Engineer: The target is UPF0235 protein GX369_00725, from Archaea: MALSTVLRTVQGGTEIDIMVTPNAKEPSIGEVDEWRHRLAIKVRAVPSEGRANREVCKLLQDILGQKVEILRGALDRHKTIMVPLEEDEVREKLEEALAQRR

The starting nanobody, numbered sequentially along its chain, is: EVQLVESGGGVVQPGGSLRLSCAASGSSISDFLMYWYRQAAGIERELIATITVSGFTYYVDSVKGRFTISRDNSENTMYLQMNSLRAEDTGLYYCAAVDLFSDDSYEYWGQGTLVTVSS

In silico complex, binder last:
């Protein structure tokens, strides 16, 4: 998986570039969009950005075992997420989640 | 409702410093994502800094190392410390706030404070 293109080490943790797609049956992690260099995150919510933000943060917290926060793109499908974990740990947990989907 | 009022803008020489304030009223900002934008004449508004509820920050590359965003929840105020100012920093500076998790996600904006950097 090309997760290295969506993760970025910063002071204090790792940034994750995501793309949110609505209208899913259940919140779930999708694949890396190679064209946009974003990790797809599917959510149920339609047009309420607050509910979509809650679903994104809950899903990523469940996968990563750590609270996450939105740094950029609060009202946009293209968001950047901050988590206070090292990039290698973030990559491993995301890879594990991607292997288990379906 | 949240109202945001910026202050601290003015005229300063290159290399100088200014501190902008964004005073909030109507609601506590302690649960809000907050950010600064700037707009130069004839250019689209640019996000320049963000601060999260937990205190994580983001800066656009052009201001990184020179600007510092901070918040004081007890005074319901956000700040932007601007050092080593350049002519390119001239513009109208806006603060903004969003409650990330409201079902009616809404972005609150101030009216802006003007910063002019000229020799």

Analyst: All structures and binding outcomes here are predictions from modelled target–binder complexes, and none is measured.

Engineer: The first round is S105R, in the binder's CDR3. Would it disrupt binding?

Analyst: No, predicted binding looks undisturbed. S105 lies against target E49 and hydrogen-bonds to the backbone of target G50, whereas arginine finds no lasting contact. The serine's interactions therefore seem dispensable. The starting design remains the running best.

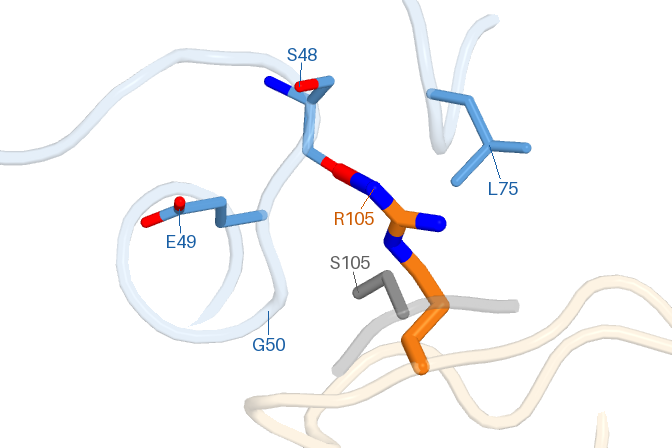
S105R near target S48, E49, G50 and L75, with the old side chain gray, the new one orange and target residues blue. Each close-up shows one of several predicted models, with close polar atoms joined by dashes; a bond that most other predictions lack is treated as absent in the text.

Engineer: How does F56V, in CDR2, alter recognition of the target?

Analyst: Predicted recognition worsens, so F56 stays. Its ring rests across target E69, M82 and P84, while the smaller valine reaches only M82. Binder E107 also loses contact with target L75. Valine is hydrophobic too, but probably too short to cover this patch.

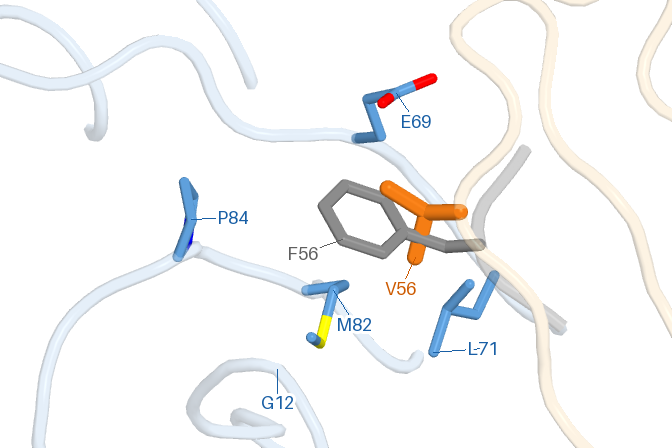
F56V beside target E69, L71, M82 and P84.

Engineer: Classify the effect of F56L on affinity: enhancing, neutral or detrimental?

Analyst: Detrimental in the prediction, and it is dropped. Leucine only grazes target E69 and M82 and misses P84. Binder V98 gains contact with target A74, but binder T52 loses target L71. Even a longer aliphatic chain seems a poor substitute for the flat ring.

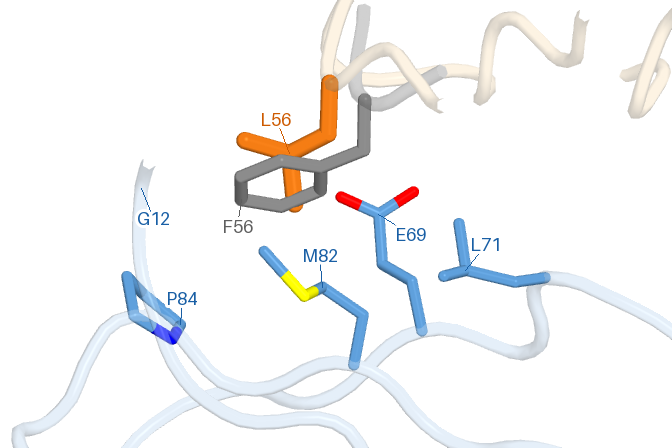
F56L with target E69, L71, M82 and P84.

Engineer: Is a variant combining L33R in CDR1 with F56Y a weaker or stronger partner?

Analyst: Far weaker, as modelled, and neither mutation is kept. Originally, L33 skims target I70, L71 and A74, and F56 covers target E69, M82 and P84. The variant cannot be placed reliably, so its contacts are unknown. A charge beside that nonpolar group at position 33 could be costly, but this round cannot separate the mutations.

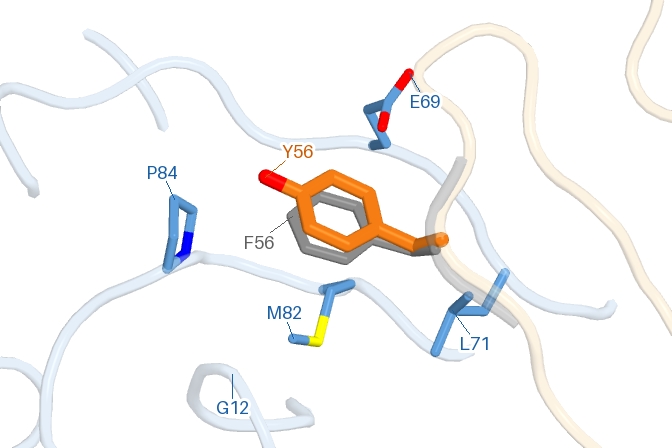
F56Y near target E69, M82 and P84, with the variant laid onto the earlier design's pose.

Engineer: Can S105H out-bind the running best?

Analyst: No, it is predicted to tie, and serine stays. Histidine gives up the contacts with target E49 and G50 without forming stable replacements, and binder T52 no longer packs against target E69. As with arginine, losing the serine's hydrogen bond appears to cost little.

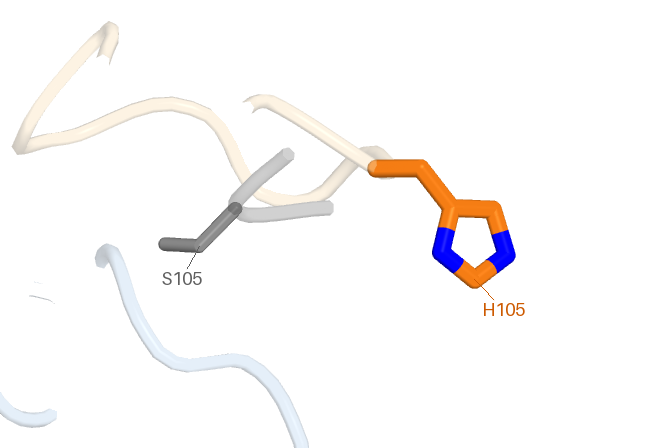
S105H, with the old binder laid onto the new pose and no target residue close enough to draw.

Engineer: Is T52M, in CDR2, a poorer binder than the running best?

Analyst: Yes, far poorer by prediction, so T52 is retained. Threonine hydrogen-bonds to target E69 and fits against E69 and L71. The methionine variant has no trustworthy bound arrangement. Plausibly, removing the hydroxyl and lengthening the side chain spoils a snug polar site.

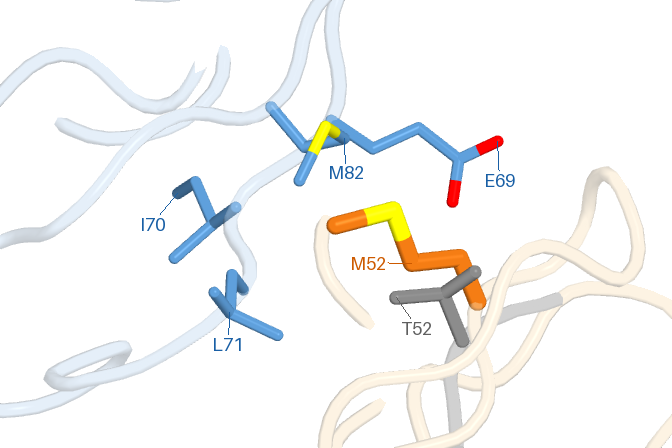
T52M beside target E69, I70, L71 and M82.

Engineer: Would V53P, next along CDR2, disrupt binding?

Analyst: No, it greatly enhances predicted binding and becomes the running best. Valine and proline both merely brush target E69, so direct contact does not explain the gain. Elsewhere, binder L33 settles against target L71, and binder V98 against target A74 and L75. Binder L47 leaves target R72, and binder L100 leaves A74. Proline restricts the backbone and may hold CDR2 in a shape that seats the nanobody better.

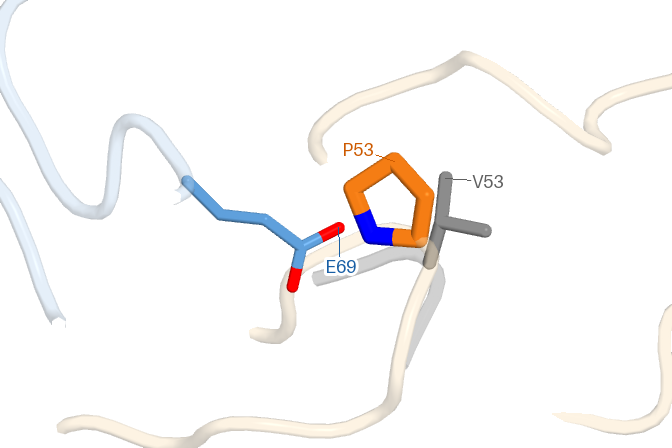
V53P beside target E69.

Engineer: With P53 in place, how does F56Y alone alter recognition?

Analyst: Predicted recognition is essentially unchanged, and F56 stays. Phenylalanine now rests on target M82 and P84; tyrosine keeps both and adds E69. The shared six-membered ring may be what matters. This also points to L33R as the likelier problem in the earlier pair, though that design lacks P53.

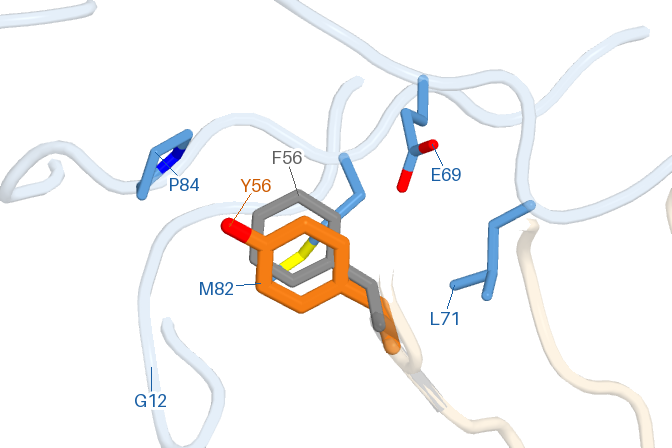
F56Y with target E69, L71, M82 and P84.

Engineer: Is V98P, in CDR3, enhancing, neutral or detrimental for affinity?

Analyst: Detrimental, as computed, so V98 stays. Valine contacts target A74 and L75, while proline holds only A74. Binder L33 gains target I70 and binder L100 regains A74, but binder F101 loses target C57. Proline may bend this loop unfavorably as well as surrendering a hydrophobic contact.

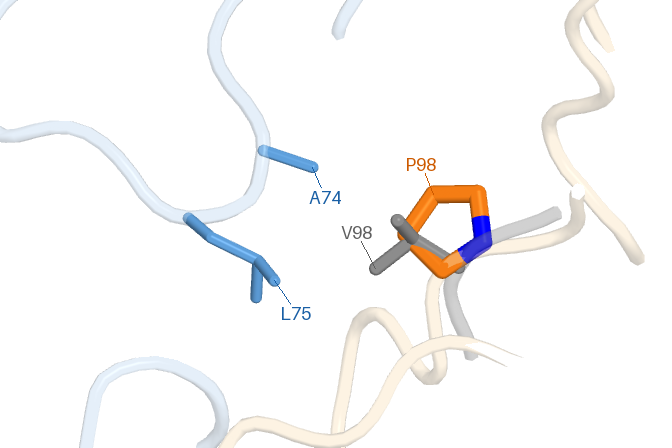
V98P beside target A74 and L75.

Engineer: Does L100E, also in CDR3, make a weaker or stronger partner?

Analyst: Weaker, the prediction suggests, and it is set aside. Like leucine, glutamate touches target I70 and hydrogen-bonds through its backbone to target N53. However, binder L33 loses target L71, and binder V98 loses target A74. A carboxylate beside nonpolar I70 probably pays a price for shedding water.

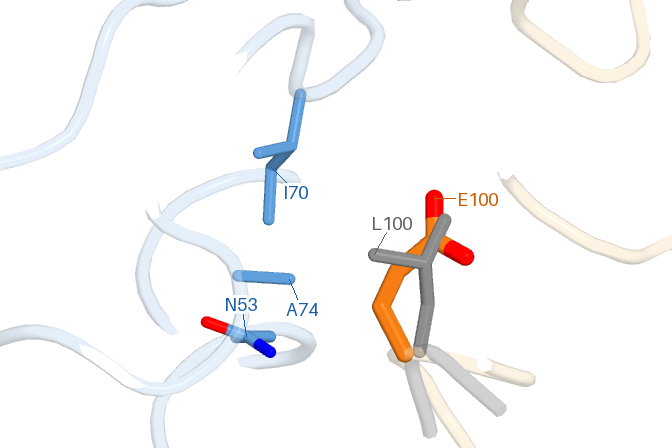
L100E among target N53, I70 and A74.

Engineer: Can F56H together with D103S, in CDR3, out-bind the running best?

Analyst: No, the pair is predicted to fall short and is not kept. Histidine retains target M82 but loses P84. D103 forms a salt bridge with target R54, whereas serine only skims target E49 and G50. Either loss could matter, and this round does not distinguish them.

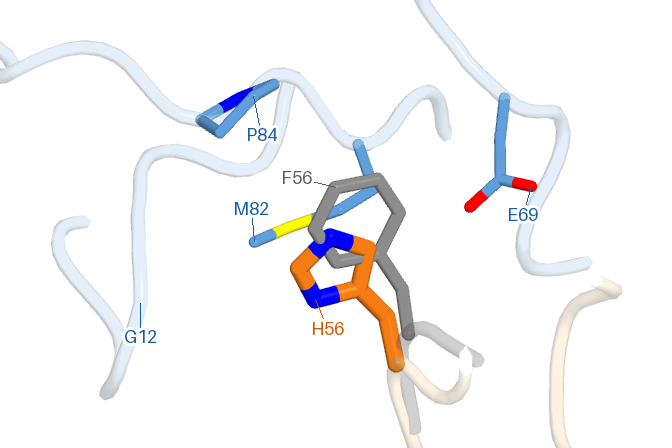
F56H near target G12, E69, M82 and P84.

Engineer: Is V98Y a poorer binder than the running best?

Analyst: Yes, it is expected to be poorer, so valine remains. Both side chains lie against target A74 and L75, leaving the result unexplained by contacts. Taken with V98P, it suggests that this position prefers a compact side chain without proline's backbone constraint.

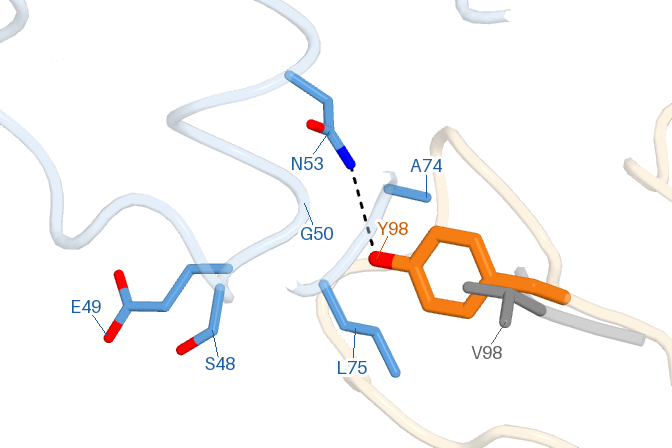
V98Y near target E49, N53, A74 and L75.

Engineer: Would F56I disrupt binding?

Analyst: Yes, predicted binding is severely disrupted, and F56 stays. Isoleucine keeps target M82 but loses P84. Like valine and leucine, it lacks the broad aromatic face that seems to suit this surface, although the contact change alone hardly explains so large a drop.

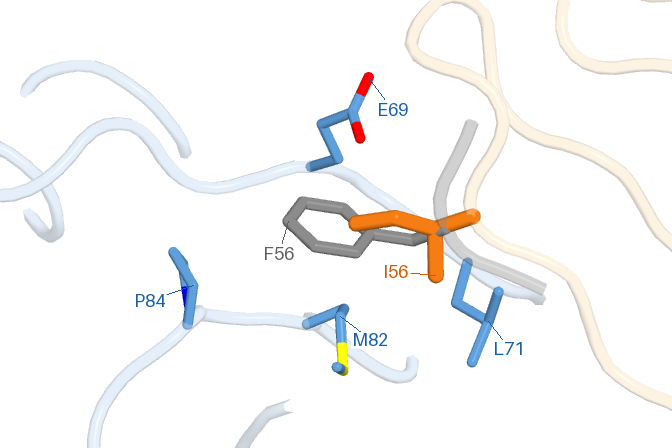
F56I beside target E69, L71, M82 and P84.

Engineer: How does D103G alter recognition?

Analyst: Modelled recognition is about the same, so the running best keeps D103. Glycine gives up the salt bridge with target R54 and only brushes target E49 and G50. The bridge thus seems to add little. That makes F56H the likelier culprit in its pairing with D103S, though serine is not tested alone.

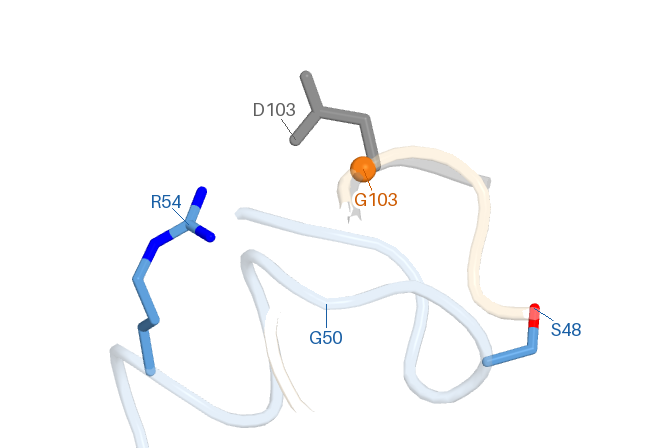
D103G near target S48, G50 and R54.

Engineer: How would you classify L100P with S105L: enhancing, neutral or detrimental?

Analyst: Enhancing for predicted affinity, and both join P53 in the running best. P100 keeps the backbone hydrogen bond to target N53 but loses leucine's contact with target I70. S105 only grazes target E49, G50 and L75 by now, whereas L105 nestles against E49 and L75. Binder V98 loses target A74, and binder S102 loses its backbone hydrogen bond with target G50. Added hydrophobic contact, a stiffer CDR3 or both may outweigh those losses; neither mutation can be credited alone.

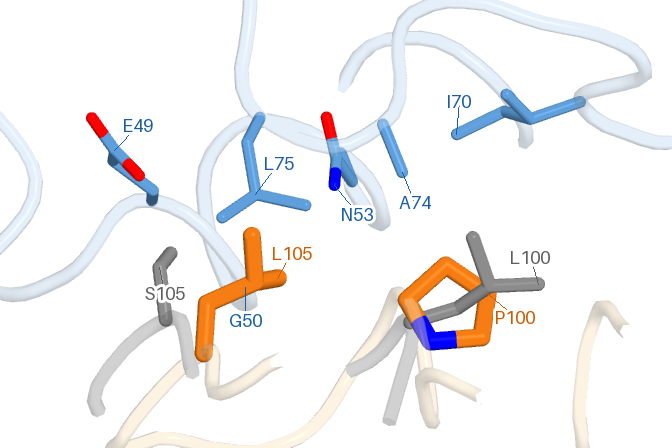
L100P and S105L with target E49, G50, N53, I70, A74 and L75.

Engineer: Is the variant with T50R and S54Q, both in CDR2, a weaker or stronger partner?

Analyst: Much weaker, according to the prediction, and it is discarded. T50 lightly touches target L71, while S54 hydrogen-bonds to target E69 through both backbone and side chain. No dependable placement emerges for the variant. Arginine might crowd L71 or repel target R72, and glutamine might be too long for the E69 bonds, but their effects cannot be separated.

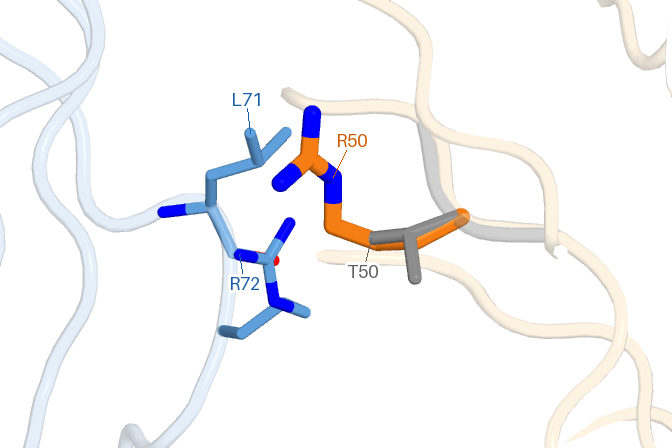
T50R near target L71 and R72, with the variant laid onto the earlier design's pose.

Engineer: Now that P100 and L105 are present, can F56Y out-bind the running best?

Analyst: No, the prediction is again a tie, and phenylalanine stays. Tyrosine keeps target M82 and trades P84 for E69. Contact with P84 is apparently not essential, provided a large aromatic ring still covers the area around M82.

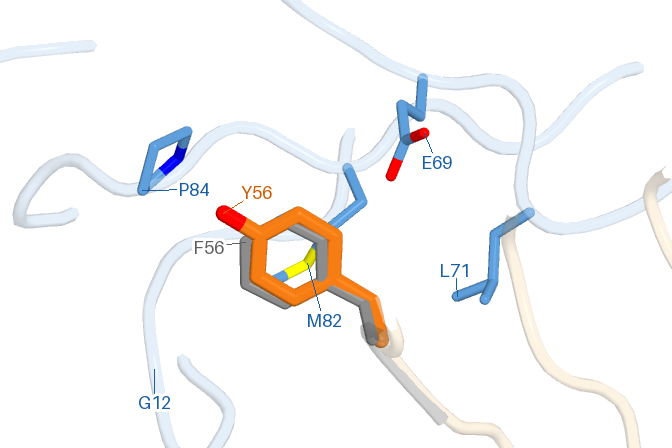
F56Y among target G12, E69, L71, M82 and P84.

Engineer: Is Y35V, in CDR1, a poorer binder than the running best?

Analyst: No, it is predicted to bind better and becomes the running best. Tyrosine only skims target A74, and valine makes no persistent target contact, so the benefit looks indirect. Binder T50 gains a hydrogen bond to the backbone of target L71, and binder V98 regains A74, while binder D103 loses a salt bridge with target R51. Removing bulk may let neighbouring residues settle closer.

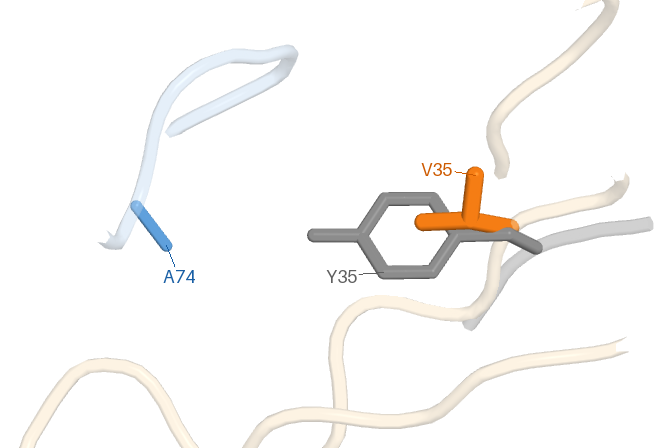
Y35V near target A74.

Engineer: Which design is best overall?

Analyst: The one carrying Y35V, V53P, L100P and S105L. It is predicted to bind far better than the start, and its interface is modelled with confidence. Its sequence is: EVQLVESGGGVVQPGGSLRLSCAASGSSISDFLMVWYRQAAGIERELIATITPSGFTYYVDSVKGRFTISRDNSENTMYLQMNSLRAEDTGLYYCAAVDPFSDDLYEYWGQGTLVTVSS

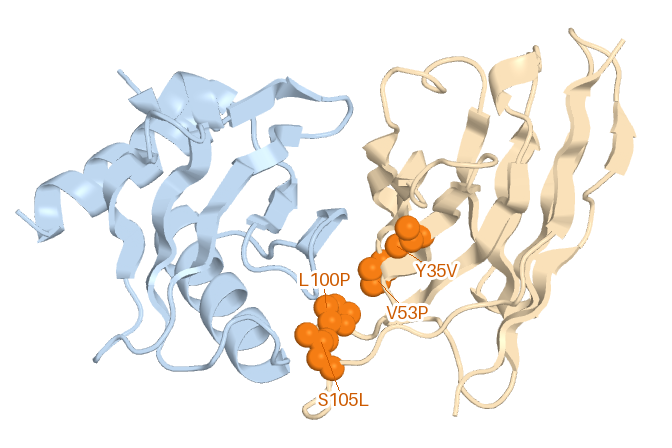
The whole final complex, with the target pale blue, the binder pale orange and side chains that differ from the start as orange spheres.

Engineer: What does this target want from a binder?

Analyst: In CDR2, the predictions favor small hydroxyl residues: T52 and S54 bond to target E69, and T50 to the backbone of target L71. They favor proline at 53, probably for loop shape, and phenylalanine or tyrosine at 56 over target M82. Binder L33 and Y58 also cover L71, and valine is preferred to tyrosine at 35.

In CDR3, they favor compact V98 against target A74 and L75, and P100 together with L105, which respectively bond to target N53 and cover target S48, E49 and L75. Binder F101 lies against target N53, R54 and C57, binder S102 bonds to target G50, and binder E107 touches L75, though no round tests these positions. The salt bridge from binder D103 looks optional.

The predictions argue against aliphatic side chains at 56, methionine at 52, proline or tyrosine at 98, and glutamate at 100. Arginine at 33 or 50 and glutamine at 54 are also suspect, though that evidence comes only from paired mutations.